# Mutations of a helical minibinder against a DUF2620 protein

The target is a DUF2620 domain-containing protein from Chloroflexota, and the sequence shown may be one domain of it. Its binding site is largely helical, with nonpolar side chains and glycines lying among charged and polar residues.

Target sequence: MATIYIGGVGKADLKRLLEQRRDPTLNVVVSNDLEAGQLLKRRSDAYYIGTCHTGAGGSLGALMAFLGRQRCHTFGRQARVSVEEVQKLLAAGIRAFGVSVDQINTVVPVLVEAIQSYQPPRS

Starting binder, 64 residues: DFEFNGEEQETIERYSIEILRELIIALIRFIREEIRRGGDPREIRGLIRLLIAMIRVYRRKLNQ

Predicted structure:
């Protein structure tokens, strides 16, 4: 089971998109970048997707301060993203992703697929 | 490009004094490091505005 915290200005649209999958292995939790920074410190199987109008660091601002830039990645407004590329980010330790509201429908499905295929076993 | 809104303010308001203190310290360290490495001034300004908002709430809670 993967837990995905969601936040930012587009979180209502993001919640709707993720709930439409009706996937029992996916646990979607509404949050924000301030709250999620503390939650992700304690878990290696949790992820954050933040949304903003530009897709820049604003959707992840406080998270970068709390988790470090090395665990955060922001997609640009014209991002083309593949599952393979996201899996490389996950392998590098990225757990927080910033997405433009304009690209929720194109980027987020790729993120979820990669997260679900990457999830490490837990003892 | 930090976008401060009412939800972030409400989240700050919910934090305990202890959590706010930890977050303020972490944010100061991060901002100093971003300035040192020549980070984007617009991002740094947004983080400073967040820091100011957190300090205002922290001081208010100390006085309650």
């Amino acid at each position: 089971m993967a837990t995905i915290y969601i936040g930012g200005v587009g979180k209502a649209d993001l919640k709707r998109l993720l709930e439409q999958r009706r996937d029992p292995t996916l646990n979607v939790v509404v949050s924000n970048d301030l709250e999620a920074g503390q939650l992700l410190k304690r878990r290696s199987d949790a992820y954050y997707i933040g949304t903003c109008h530009t897709g820049a660091g604003g959707s992840l601002g406080a998270l970068m301060a709390f988790l470090g830039r090395q665990r955060c990645h922001t997609f640009g407004r014209q991002a083309r993203v593949s599952v393979e590329e996201v899996q490389k980010l996950l392998a590098a330790g990225i757990r927080a992703f910033g997405v433009s509201v304009d690209q929720i429908n194109t980027v987020v499905p790729v993120l979820v697929e990669a997260i679900q295929s990457y999830q490490p076993p837990r003892s | 490009d930090f976008e401060f809104n009412g939800e972030e303010q409400e989240t700050i308001e919910r934090y305990s004094i202890e959590i706010l203190r930890e977050l303020i310290i972490a944010l100061i360290r991060f901002i100093r490091e971003e300035i040192r490495r020549g980070g984007d001034p617009r991002e740094i300004r947004g983080l400073i505005r967040l820091l100011i908002a957190m300090i205002r709430v922290y001081r208010r809670k100390l006085n309650q």

The binder's first helix lies against target K11, N32, D33 and L34, its second covers target M64, A65, F66 and R69, and its third reaches target G61 and L34. All structures and binding outcomes here are computed, not measured. Each step is compared with the parent, the best design up to that point.

## E7Q

Where E7Q is made, the binder's predicted affinity is preserved. The glutamate in the first helix forms a salt bridge with target K11, whereas the neutral glutamine only grazes target N32 and E35. The ion pair seems dispensable, as exposed ones often are when water competes for both charges. The parent is kept.

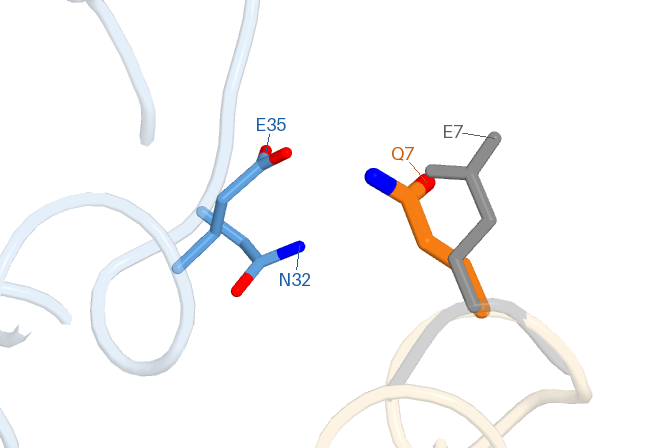
E7Q near target N32 and E35, with the old binder laid onto the new pose, the old side chain gray, the new one orange and target residues blue. Only one of the repeated predictions is pictured each time, with dashes for its possible hydrogen bonds; some don't hold up in repeat predictions, and the text doesn't count them.

## E7F

E7F in the binder is expected to leave affinity for the target intact. Phenylalanine gives up the salt bridge to target K11 and rests against target N32 and L34 instead. Exchanging an ion pair for ring contact apparently brings no net advantage, and E7 stays.

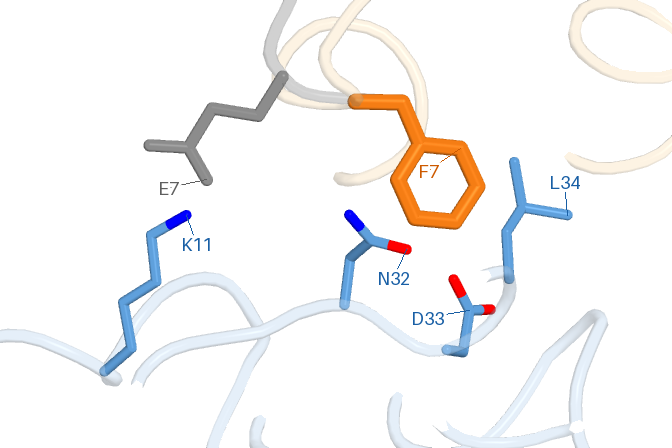
E7F beside target K11, N32, D33 and L34.

## L27W

Given L27W, predicted binding drops. The leucine, in the second helix, only brushes target A65, and the tryptophan variant cannot be placed reliably on the target. The indole may be too large for the available space, though there are no new contacts to confirm this. The mutation is set aside.

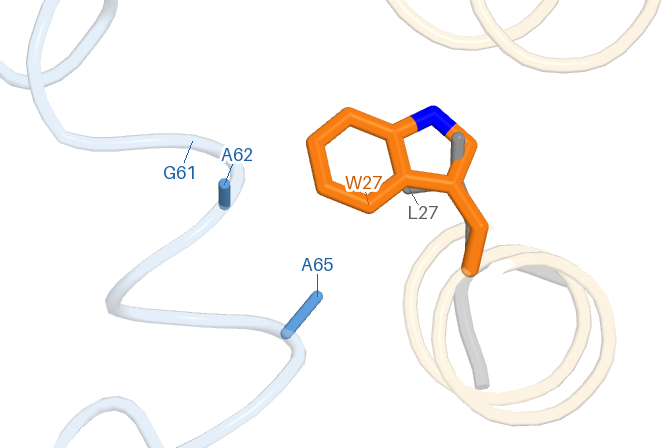
L27W with target G61, A62 and A65.

## A26V/E34T

In the calculations, A26V/E34T appears to be neutral. In the second helix, valine keeps alanine's contact with target F66 and adds target A65, while threonine replaces the salt bridge to target R69 with a hydrogen bond. The two effects may cancel, or both may be small. Neither mutation is carried forward.

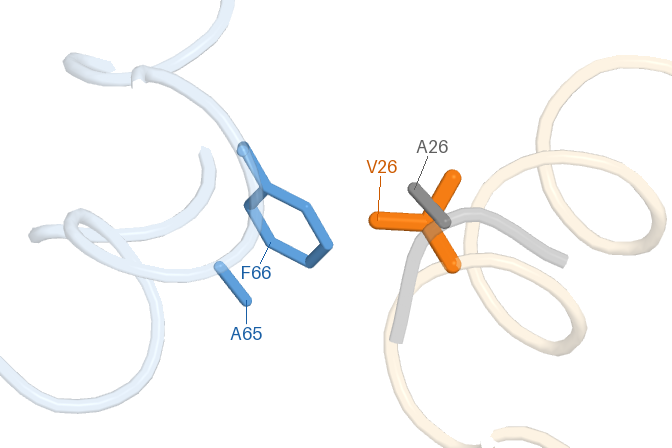
A26V next to target A65 and F66.

## T11R

Where T11R is made, modelled affinity slips. The threonine in the first helix hydrogen-bonds to target N32 and fits against both N32 and L34; with arginine, no dependable bound structure emerges. A long, charged side chain probably cannot reproduce that compact fit, and the parent stands.

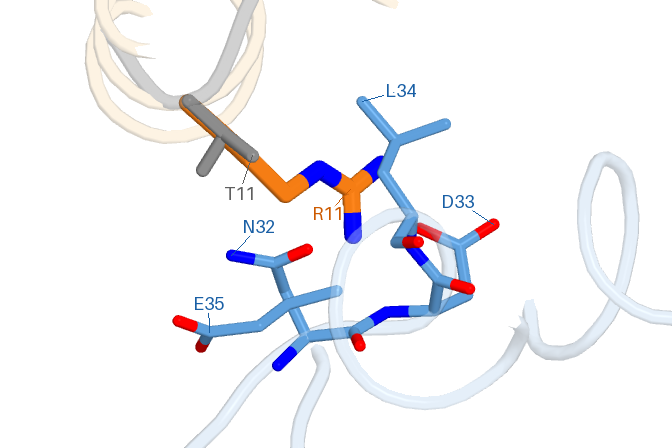
T11R, laid onto the parent's pose, with target N32, D33, L34 and E35.

## F2D/T11H

F2D/T11H is expected to lower affinity for the target. Binder F2, in the N-terminal loop, skims target G58, while binder T11 holds the hydrogen bond to target N32. The variant's placement is uncertain, so contacts cannot explain the loss, and this step does not separate the two mutations. Both are dropped.

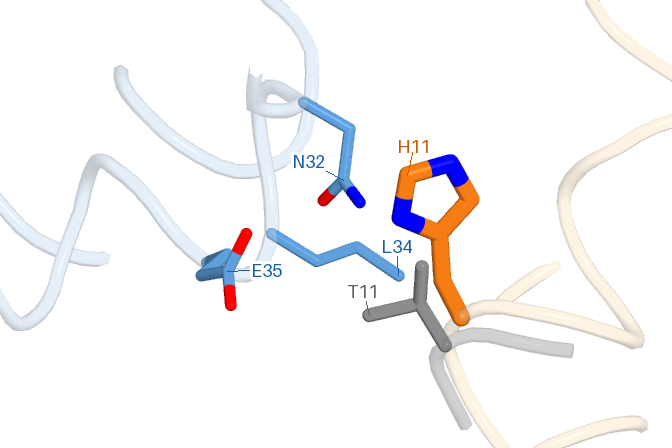
T11H, superimposed on the parent's pose, with target N32, L34 and E35.

## F30N

With F30N, computed binding falls. The phenylalanine in the second helix spreads over target M64, A65 and R69, but the asparagine variant has no trustworthy pose. A small amide presumably cannot cover the surface that the ring buries. F30 is retained.

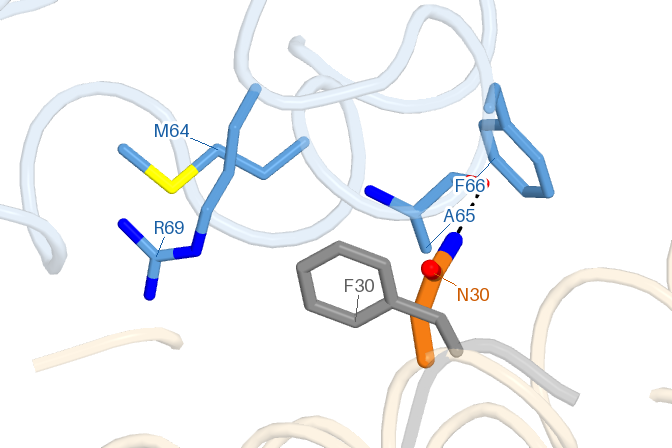
F30N among target M64, A65, F66 and R69.

## F30H

As modelled, F30H appears to be neutral. Histidine still lies on target M64 and A65, leaves target R69, and hydrogen-bonds to the backbone of target G61. Binder E33 gains a salt bridge to target R69, while some packing elsewhere is lost. Comparison with asparagine suggests that a flat ring matters more here than strict hydrophobicity. The parent is unchanged.

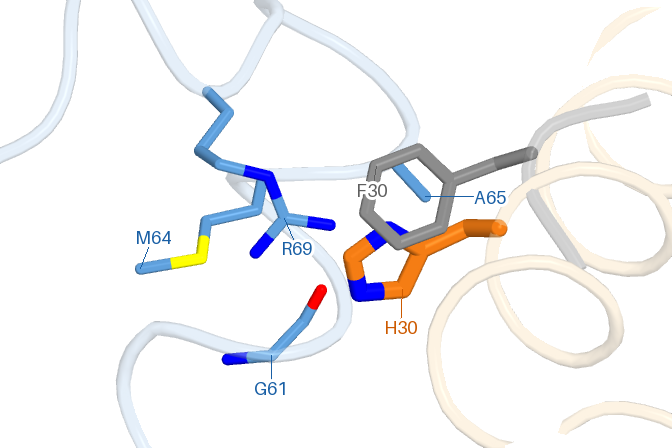
F30H with target G61, M64, A65 and R69.

## F2Y/E8Q

Where F2Y/E8Q is made, predicted affinity climbs steeply. Both mutations bear on target D33. Unlike the phenylalanine, which hardly reaches the target, tyrosine lies against target D33 and G61 and hydrogen-bonds to the aspartate. In the first helix, binder E8 holds a negative charge near that same carboxylate; glutamine offers it a hydrogen bond instead and also contacts target L34.

Replacing a repulsion with hydrogen-bond donors plausibly explains the gain, although neither mutation can be credited alone. The double mutant becomes the parent.

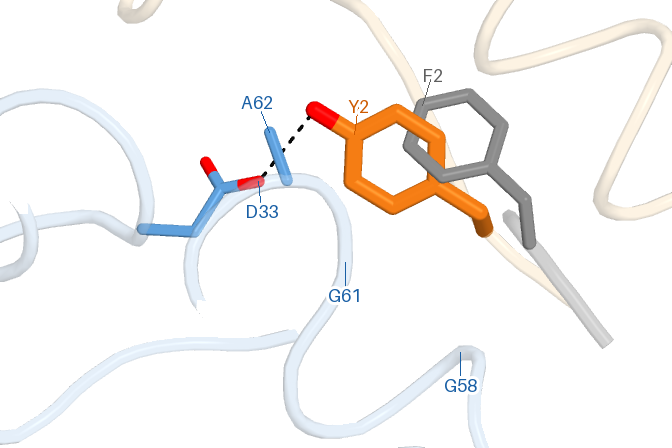
F2Y beside target D33, G58, G61 and A62.

## A26L

A26L in the binder is expected to raise affinity. In this parent, alanine scarcely reaches target A65 and F66. Leucine extends to target K41 and F66, and binder L23 also comes to rest on that lysine. Leucine probably fills a gap that the shorter valine, tried earlier alongside E34T, does not span. A26L is carried forward.

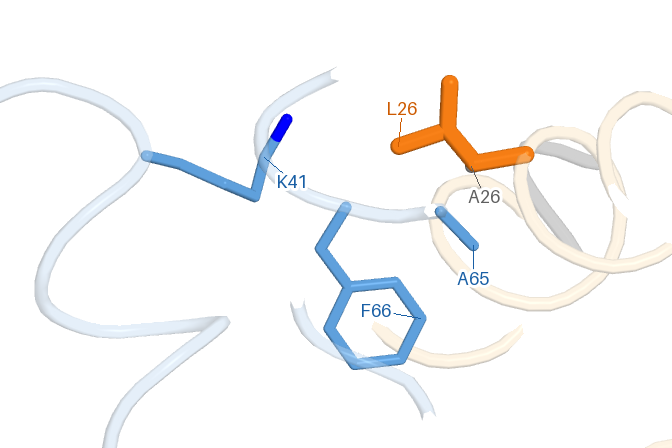
A26L with target K41, A65 and F66.

## I12K

Given I12K, modelled binding drops. Isoleucine in the first helix sits against target L34, whereas lysine makes only glancing contact. Binder L50 also loses that leucine, although binder Y15 gains it. The likely cost is a charged, flexible side chain within the nonpolar cover of target L34. The parent keeps I12.

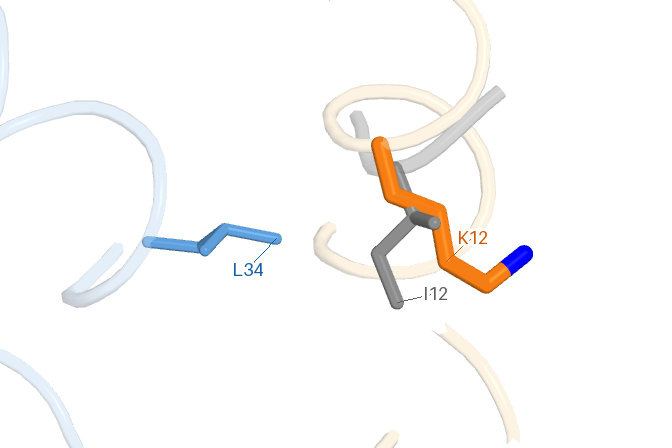
I12K next to target L34.

## L27F

By prediction, L27F appears to be neutral. Phenylalanine contacts target A62, A65 and F66, well beyond leucine's light touch on A65. However, binder E22 loses its salt bridge to target K41, and binder L23 and F30 lose some packing. A ring here seems to gain contact at its neighbours' expense, which might also explain why the larger tryptophan fares worse. L27 stays.

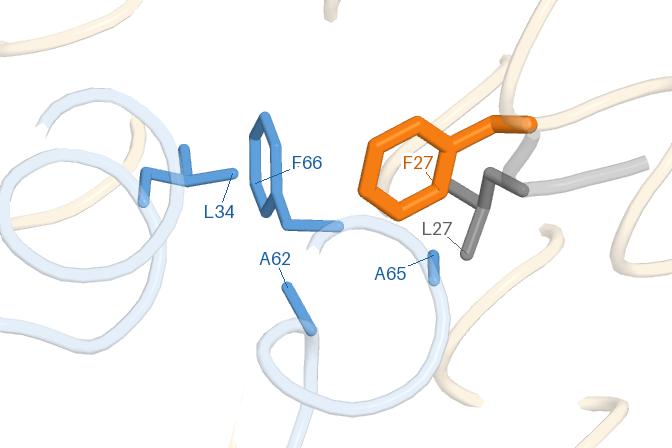
L27F among target L34, A62, A65 and F66.

## D1S

Where D1S is made, computed affinity holds steady. The terminal aspartate only skirts target C52, H53, T54 and G58, and serine just grazes G58. Neither seems engaged enough to matter, and the mutation is not kept.

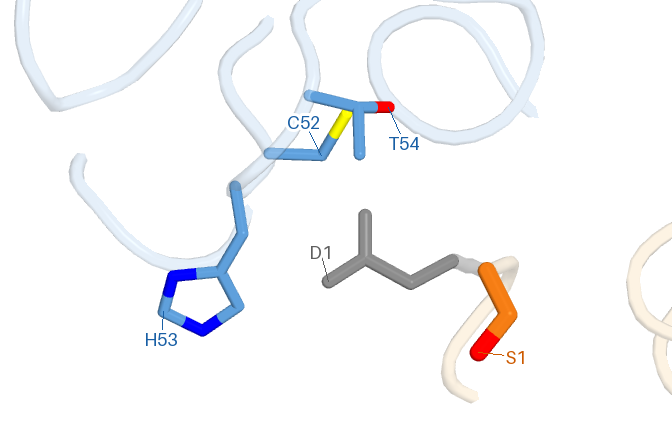
D1S near target C52, H53 and T54.

## Y15W

Y15W is expected to raise affinity for the target greatly. The tyrosine, in the loop between the first two helices, hydrogen-bonds to the backbone of target L34 and leans on target Q38. Tryptophan forfeits that bond but spans target L34, Q38 and F66. Nearby, binder I19 settles against target Q38 and binder E22 against target K41.

The broad indole probably joins two nonpolar parts of the site under one cover, outweighing the lost hydrogen bond. This variant becomes the parent.

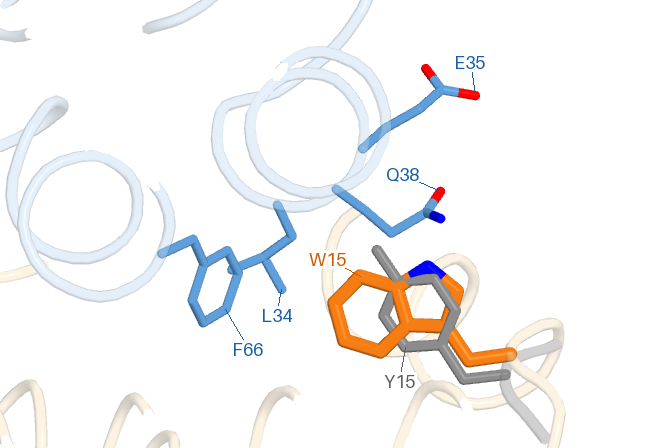
Y15W with target L34, E35, Q38 and F66.

## T11H

Given T11H alone, predicted binding drops sharply. Histidine preserves threonine's hydrogen bond to target N32 and its contact with target E35, but no longer touches target L34. Binder R14 also loses its salt bridge to target E35. The hydrogen bond therefore seems insufficient by itself, and every variant at this position is consistent with a need for a compact side chain. T11 remains.

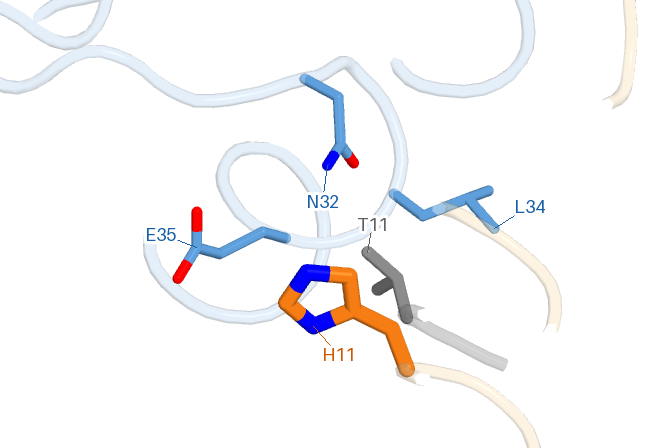
T11H beside target N32, L34 and E35.

## I25R/E43F

In the model, I25R/E43F appears to be neutral. Position 25, in the binder's second helix, makes no lasting target contact as either residue. In the third helix, phenylalanine lies on target G61 and M64, where glutamate only brushes target G58 and G61. The contacts do not explain why this added packing brings no gain. The parent is kept.

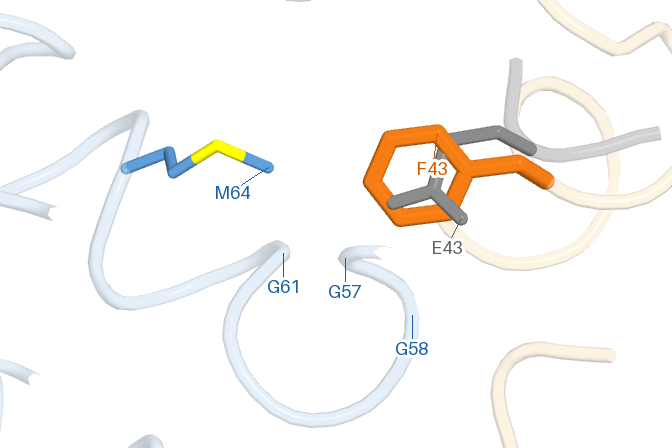
E43F with target G57, G58, G61 and M64.

## E7W/E22W

Where E7W/E22W is made, expected affinity falls a long way. Binder W7 shifts to target V30 and S31, giving up the salt bridge to target K11 and contact with target N32. Binder W22, in the second helix, still touches target K41 but cannot pair with its charge.

Each salt bridge is lost without net penalty in an earlier step, so the cause may be their joint loss or the bulk of the tryptophans. Neither mutation can be singled out, and both are discarded.

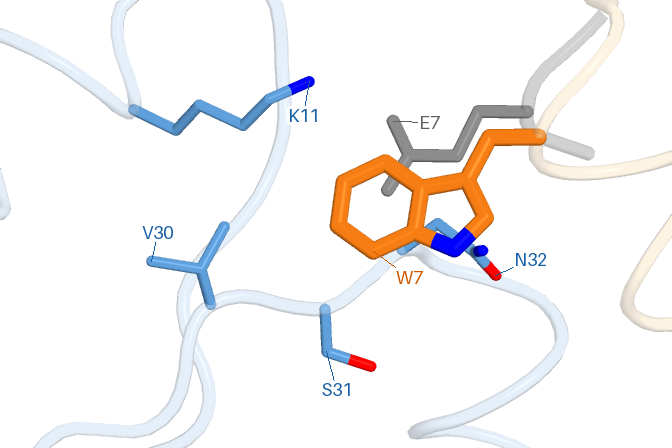
E7W near target K11, V30, S31 and N32.

## I19H

I19H in the binder is expected to lower affinity. Isoleucine, early in the second helix, rests on target Q38, while histidine only skims target Q38 and R42. Binder E22 also loses its packing against target K41. A branched aliphatic side chain seems to fit this spot better than a polar ring, and I19 stays.

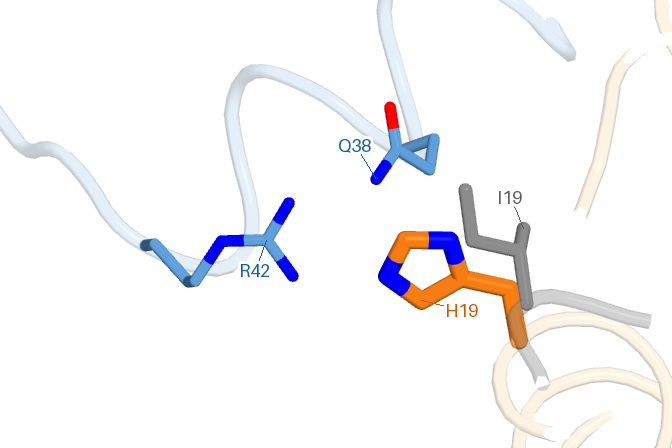
I19H next to target Q38 and R42.

## L26K

With L26K, computed binding drops severely. Lysine keeps leucine's contact with target F66, but instead of nestling against target K41 it brings a second positive charge close to it. Binder I19 and L23 lose contact with target Q38 as well. Repulsion probably loosens this stretch of the second helix, and the parent keeps L26.

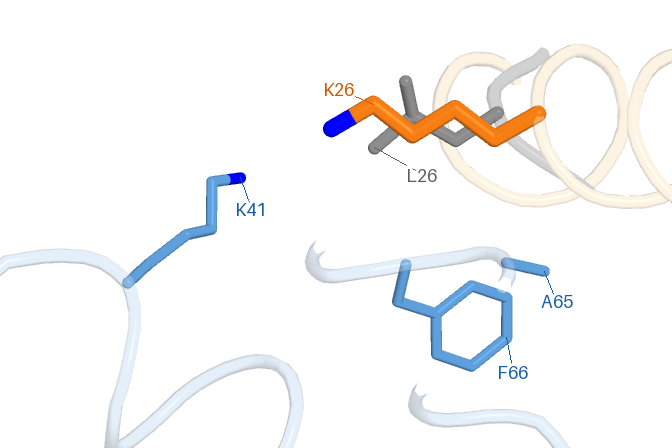
L26K with target K41, A65 and F66.

## The final design: F2Y/E8Q/Y15W/A26L

The highest-ranked design carries these four mutations and is predicted to bind far better than the starting binder.

Final sequence: DYEFNGEQQETIERWSIEILRELIILLIRFIREEIRRGGDPREIRGLIRLLIAMIRVYRRKLNQ

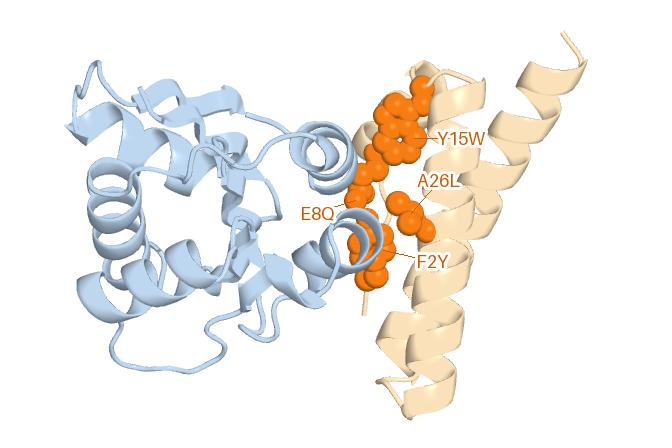
The whole final complex, with the target pale blue, the binder pale orange and the side chains that differ from the start as orange spheres.

## What this target wants from a binder

The predictions favor continuous nonpolar cover over target L34 and F66 and the adjacent side chains of target Q38 and K41. In the binder, this means a broad aromatic residue at position 15, supported by aliphatic residues at 12, 19 and 26, with L23 and L50 completing the modelled patch. Binder position 30 does best with a ring, either phenylalanine or histidine, over target M64 and A65.

On the polar side of the site, they favor neutral hydrogen-bond donors around target D33, supplied together by binder Y2 and Q8, and a compact threonine at binder position 11 beside target N32 and L34. Binder positions 1, 25 and 43 tolerate the changes tried, and the salt bridge from binder E7 appears dispensable when removed alone.

The predictions disfavor lysine at binder positions 12 and 26, histidine at 19, a small amide at 30, larger side chains at 11, and tryptophan at 27 or at 7 and 22 together. Extra contact alone does not ensure better predicted binding: added bulk seems to help most where it reaches nonpolar surface and lets the neighbouring side chains settle against the target too.